# Minibinder mutations against a Frateuria cupin domain-containing protein

The target is a cupin domain-containing protein from Frateuria sp.

Target sequence: MNTAEAVIVDLPALARGLPAWQSHLLGQIGSARLKLLRMDEAPYVEETHDVSEALLVLDGALRLRIGGALRVAGAGQLCLVPAGVPHAVEEGSTGTLLIMDT

Starting binder sequence: HETLNEIALREMKKAVDTVRRVLRGRGEPDRAQQTVEYIQSEYSQFYKAYKEYERALAEGRPGEAEREAEEAFLHFLAILAVALYVVNQ

Here is the predicted structure of the unmutated complex.
Amino acid sequence: MNTAEAVIVDLPALARGLPAWQSHLLGQIGSARLKLLRMDEAPYVEETHDVSEALLVLDGALRLRIGGALRVAGAGQLCLVPAGVPHAVEEGSTGTLLIMDT
Amino acid sequence: HETLNEIALREMKKAVDTVRRVLRGRGEPDRAQQTVEYIQSEYSQFYKAYKEYERALAEGRPGEAEREAEEAFLHFLAILAVALYVVNQ
């Protein structure tokens, strides 16, 4: 495989073809992985990661519970979740996340 | 009395906990994350069918309610199956 060509990806369109809540690896920039995730209205169980992550909302709304507090992020908003911080997705989310982690 | 969704949610959380414990214990954290995401996707499909089941019952459409319940049940079984597969490797 020899691909040095630039690509343009329509991320919301790609996400619509994916099963909800299963991240799709887009690529890697240095040590950072870029992943695409389609959300839907179902809740996602709490998890805690040993690395920090960034969750960029491309469209819709992310209903994220961190430390007992509900935070809602809409299109263009970024959630930075530090390593070791438990977080869950409450029911009622919609749209597309771009996720970066290491 | 516990609803079907409350039962499925509890069992889904148990499956997630089991998969995390087993696969992380084997040194397979990426596989644990992928498997948890699969379980969450199946629960999402269960959740959607369950909501349609409730709506069909409330609106007096028992044939549709039965089909939605069967759909929900299949997704519930998929969650149990993957957890059992992981445990039995």

All structures and binding effects described here are computed predictions, not measurements.

## Helix 2 and its surroundings

The first candidate makes Q33F+Y43F+S44N in binder helix 2. Q33 grazes target Y44, E47 and H49, Y43 rests on target P43, and S44 hydrogen-bonds to target D40. The binder ends up much weaker in the prediction. No reliable pose emerges, so the mutations cannot be judged separately, and the starting design remains the reference, the best design so far.

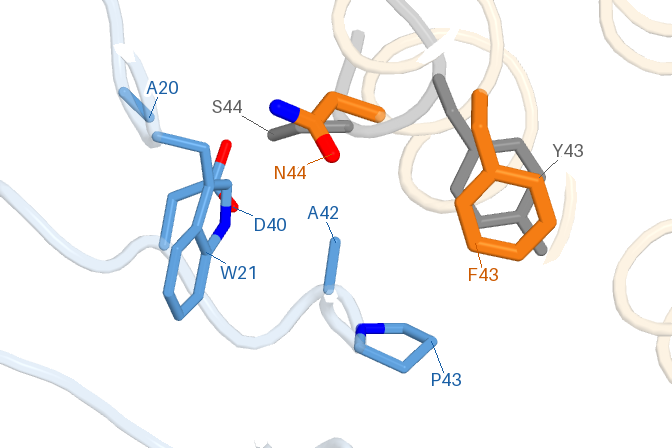
S44N and Y43F near target D40, A42 and P43, with old side chains gray, new ones orange and target residues blue. Each close-up shows one of several predicted models, with close polar atoms joined by dashes; only those that persist from model to model count as bonds in the text.

E37I+Y47H alters E37, which lies against target Q22 and hydrogen-bonds to the S23 backbone and side chain, and Y47, which covers target A42 and P43 and hydrogen-bonds to E91. The predicted outcome is a large loss of affinity. The complex cannot be modelled confidently. Isoleucine's side chain cannot hydrogen-bond, and histidine may be too short to reach target E91.

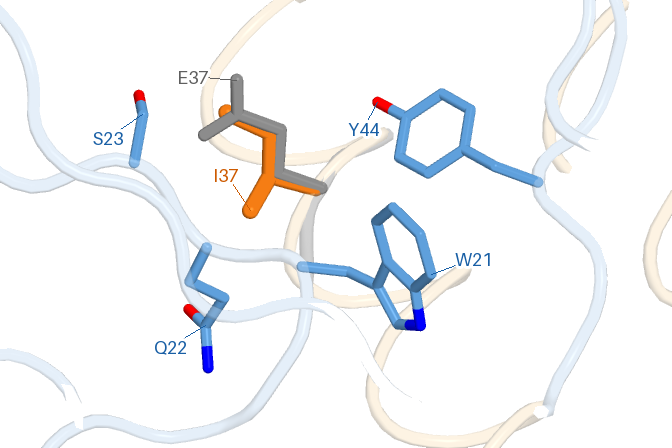
E37I, laid onto the earlier design's pose, near target W21, Q22, S23 and Y44.

In Y38F+Q40N+A78L, Y38 skims target Q22, Q40 hydrogen-bonds to the backbone of target P43 and V45 and packs against Y44 and V45, and A78 in helix 3 has no stable target contact. The computed consequence for complex formation is a gain, and all three mutations enter the reference. F38 still skims target Q22 and L78 stays uninvolved. N40 keeps the backbone bonds and the Y44 packing. Its shorter amide may hold those bonds with less flexibility, though its contribution is not isolated.

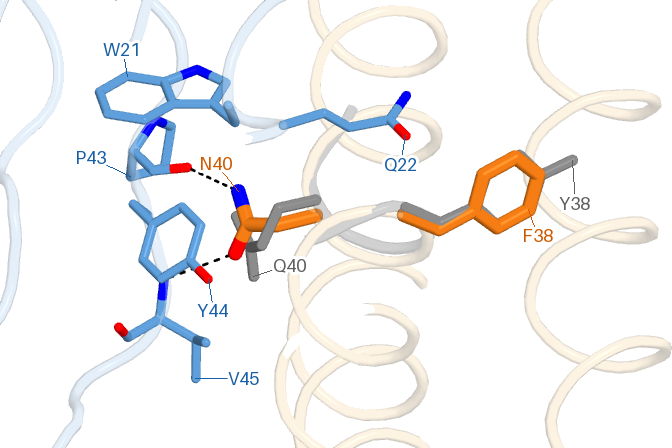
Q40N and Y38F near target Q22, P43, Y44 and V45.

V16W+R20E+K48R extends into helix 1, where V16 sits against target V45 and R20 binds the target E46 backbone and pairs with E47. K48 pairs with target D40, close to the like-charged target R38. The combination is predicted to weaken binding. W16 spreads over target Y44, V45 and E47, but E20 and R48 hold no contact. Putting an acid beside target E46 and E47 is a plausible cause.

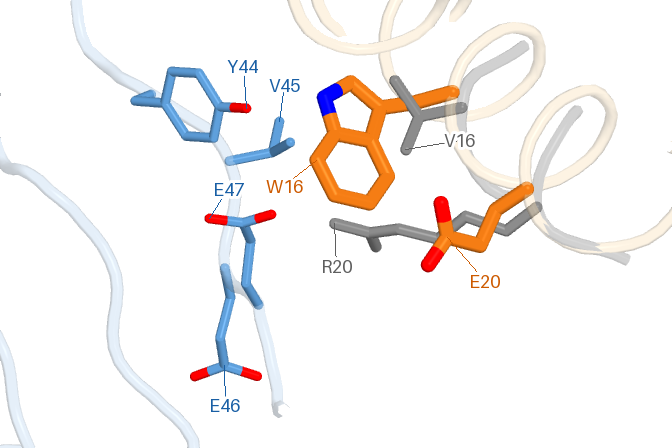
V16W and R20E near target Y44, V45, E46 and E47.

Q34R+L78A+V86L changes residues in helices 2 and 3 that lack stable target contacts. The modelled binder ends up binding about as well as the reference, which is retained. The new residues also make no contact, and the result hints that L78 mattered little to the earlier gain.

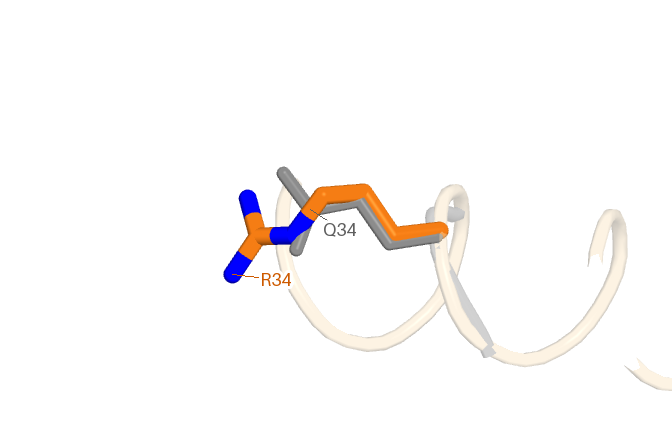
Q34R, with no target residue close enough to draw.

E37K+K48R replaces the partners of target S23 and D40, respectively. The prediction is a large loss of affinity. No dependable pose is found. Lysine cannot accept hydrogen bonds as E37 does, and target K35 nearby may repel it.

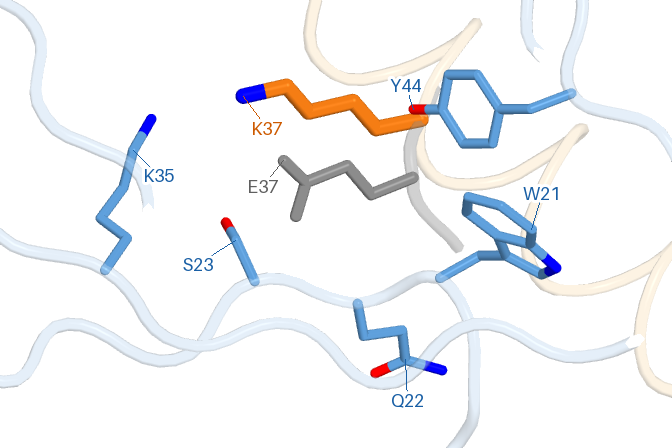
E37K near target Q22, S23, K35 and Y44.

Q33E acts alone on a glutamine that now hydrogen-bonds to target E47. The expected effect on complex formation is a large loss. E33 pairs with target K35 instead, and binder K48 no longer packs against target D40. The new salt bridge probably cannot offset swapping a hydrogen-bond donor for a negative charge beside target E47.

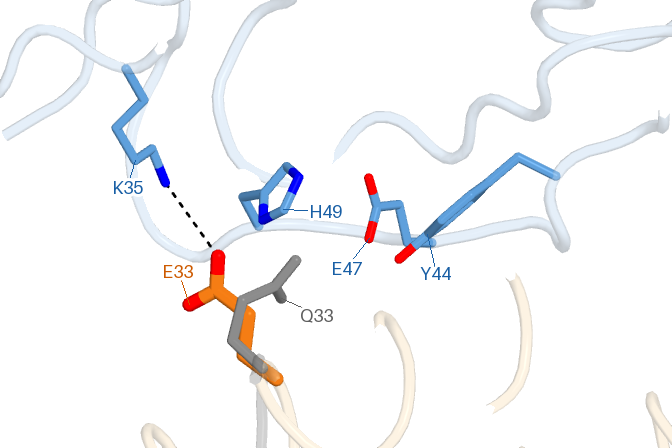
Q33E near target K35, Y44, E47 and H49.

K48R+R61S combines the change facing target D40 and R38 with one at a loop residue that has no lasting target contact. The pair is predicted to improve binding and joins the reference. Neither new residue holds a contact in this model, so the contacts do not explain the gain. It does suggest that K48R was not the main liability in the earlier combinations.

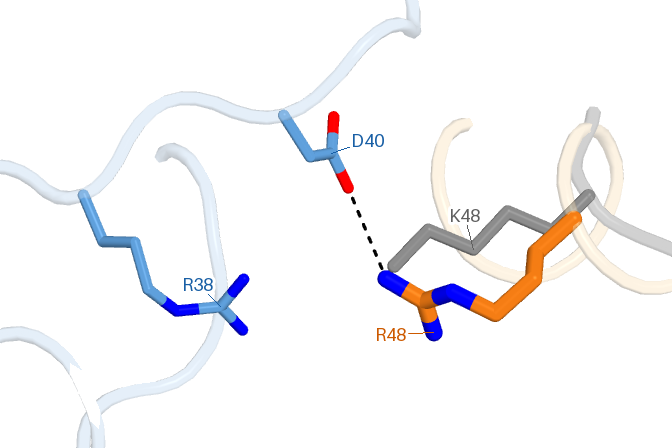
K48R near target R38 and D40.

## Helix 1 and the periphery

K13P+R20Q changes K13, which brushes target V45, and R20, which hydrogen-bonds to the target E46 backbone. The binder comes out far weaker in the model. P13 still brushes target V45, while Q20 only grazes E47 and T48. Binder N40 loses its bond to target P43, although new contacts appear, including binder R24 with target D50. Proline may distort helix 1, and glutamine lacks arginine's reach and charge.

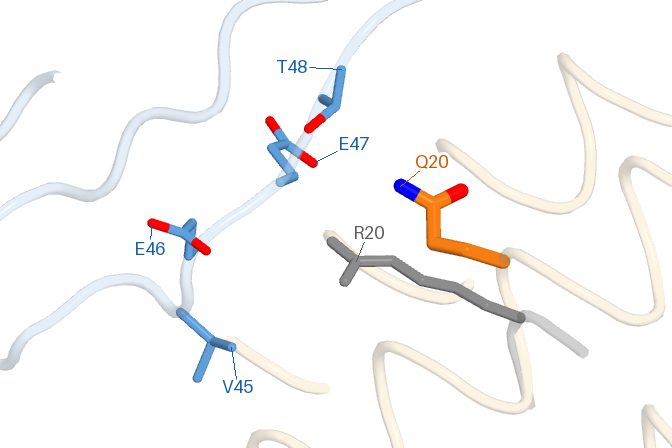
R20Q near target V45, E46, E47 and T48.

H1N changes the binder's first residue, which has no stable target contact. The predicted result is a loss of affinity. N1 makes no contact either, and binder R20 even gains a salt bridge to target E47, leaving the loss unexplained.

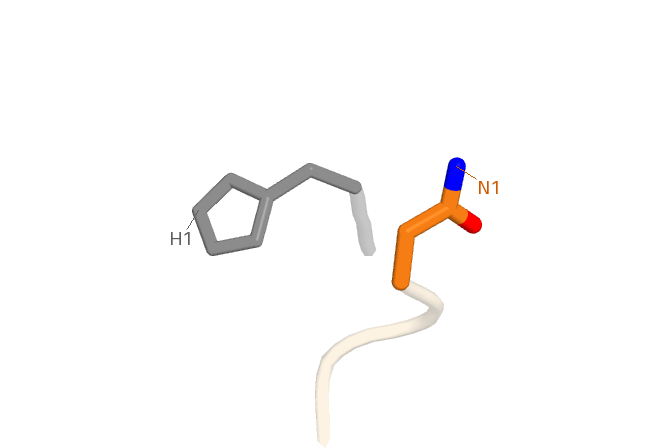
H1N, with no target residue near enough to show.

Y85F removes a hydroxyl from a helix 3 residue that does not engage the target. Complex formation shows a computed gain, and F85 is carried forward. It makes no target contact, so any benefit is presumably indirect, perhaps through the binder's own packing.

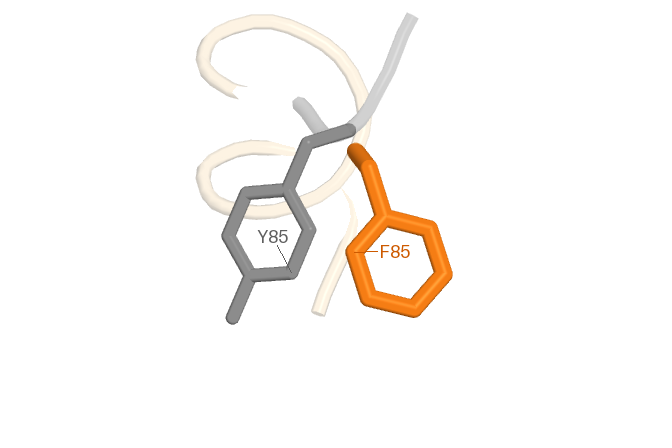
Y85F, with no target residue within drawing range.

## Helices 1 and 2 along the target loops

In L9Q+F38Y+R48K, L9 in helix 1 has no steady target contact, F38 skims target Q22, and R48 now forms a salt bridge with target D40. These mutations are predicted to weaken binding greatly. Q9 just reaches target P43, Y38 still skims Q22, and K48 holds no contact. The lost salt bridge may contribute, as may a polar residue replacing L9.

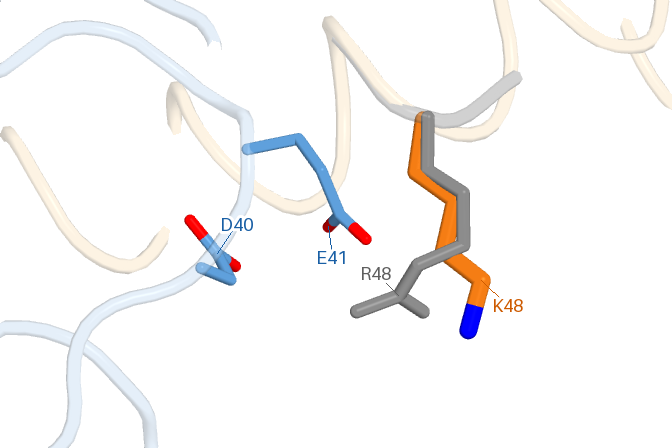
R48K near target D40 and E41.

F38L+Y43V replaces aromatic residues lying lightly against target Q22 and on target P43, respectively. The binder ends up with much weaker predicted binding. Its placement on the target is uncertain. Valine probably covers the proline poorly and suits a helix less well, but F38L may share responsibility.

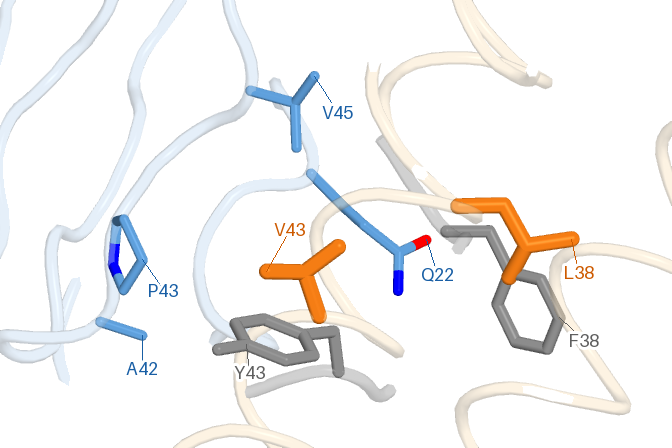
Y43V and F38L near target Q22, A42, P43 and V45.

Q33I replaces a glutamine that, in this reference, only grazes target Y44, E47 and H49. The computed outcome is a loss of affinity. I33 holds no contact, and binder D30 loses its salt bridge to target R33. Together with Q33E, this suggests that the site suits a neutral, polar side chain.

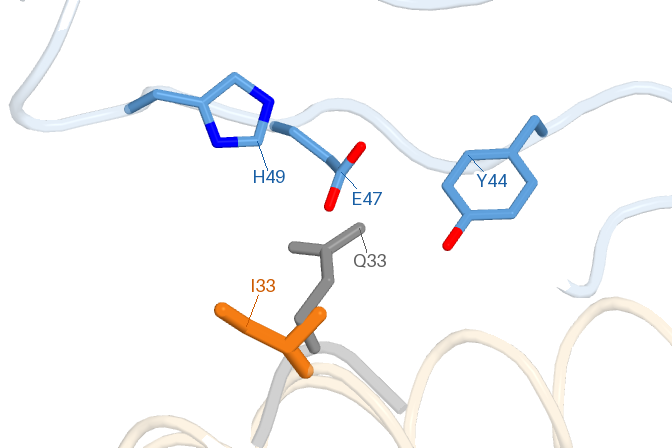
Q33I near target Y44, E47 and H49.

M12L+P62A+A83V changes M12 in helix 1, which has lost its initial contact with target V45, and helix 3 residues with no stable target contact. The predicted consequence for the complex is a gain, and all three are kept. L12 packs against target V45, while A62 and V83 remain uninvolved. The restored hydrophobic contact is a plausible reason, though helix 3 could also contribute.

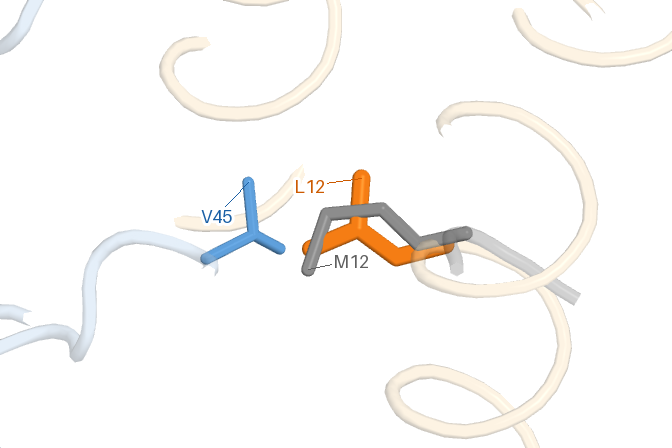
M12L beside target V45.

L12R+D30E+N40Q alters L12 on target V45, D30 paired with target R33, and N40, which binds the backbone of target P43 and V45 and touches Y44. The set is expected to weaken binding sharply. R12 still touches target V45 and bonds to the P43 backbone, and E30 keeps its salt bridge. Q40 packs against target W21 and Y44 and keeps the P43 bond, but loses the V45 bond. Binder R20 and Q33 lose their polar links to target E47, while binder K51 pairs with target E91. The longer side chains may shift the binder out of register.

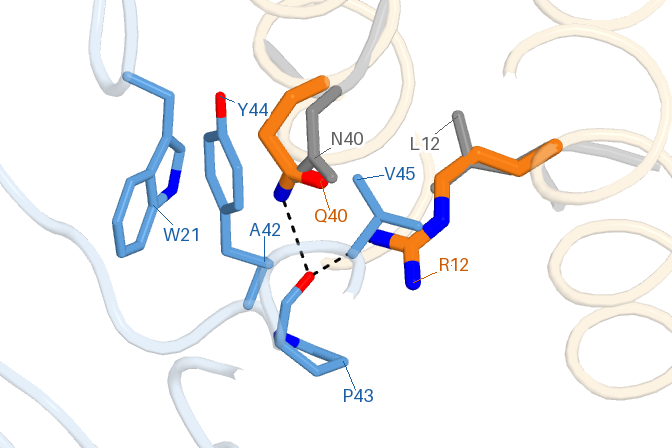
N40Q and L12R near target W21, P43, Y44 and V45.

S44D+Y47S+R48K replaces S44 and R48, both bound to target D40, and Y47, which covers target E41, A42 and P43 and bonds to E91. The binder ends up far weaker by prediction. No trustworthy pose results. D44 would likely repel target D40, and serine cannot supply the tyrosine's surface or reach.

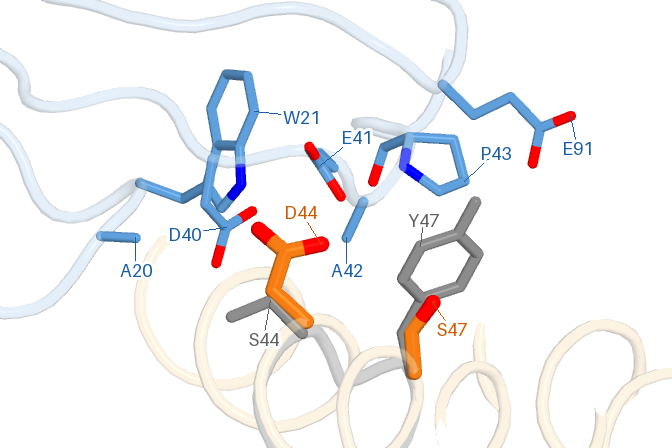
Y47S and S44D, laid onto the earlier design's pose, near target D40, A42, P43 and E91.

## What the target favors

The best design carries M12L+Y38F+Q40N+K48R+R61S+P62A+A78L+A83V+Y85F. It is predicted to bind far better than the starting design, with a confidently modelled interface.

Final binder sequence: HETLNEIALRELKKAVDTVRRVLRGRGEPDRAQQTVEFINSEYSQFYRAYKEYERALAEGSAGEAEREAEEAFLHFLLILAVVLFVVNQ

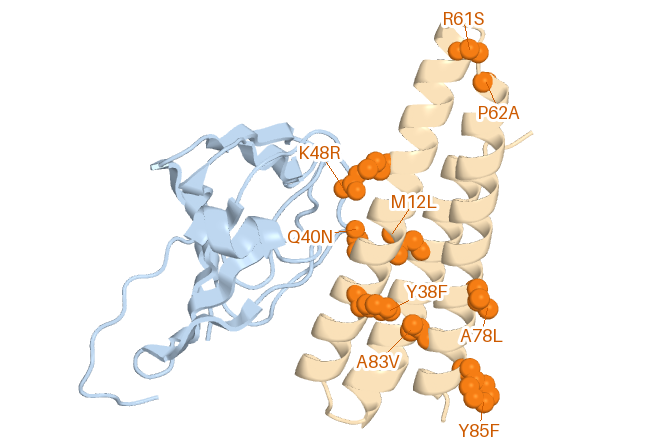
The final complex, with the target pale blue, the binder pale orange and side chains that differ from the start as orange spheres.

The predictions favor a helix 2 that follows the target loop from D40 to E47. Binder N40 offers a short amide to the backbone of target P43 and V45, while the rings of binder Y43 and Y47 cover the area around target P43, with Y47 reaching E91. Target D40 is met by a small hydroxyl at binder S44 and a positive charge at R48.

On the neighboring target loop, Q22 and S23 are served by binder E37, F38 and S41, combining hydrogen bonds with packing. Hydrophobic binder L12 and V16 cover target V45. Target E47 pairs with positive binder R20 and neutral Q33, and target R33 with acidic binder D30.

The predictions disfavor acids facing target D40 or E47, a hydrophobic or basic replacement for binder E37, smaller residues at binder Y43 and Y47, and proline within helix 1. Most of these preferences are inferred from combined mutations, with only binder position 33 tested alone among the contact residues. A new salt bridge does not ensure better predicted binding, and residues without target contacts can move it either way.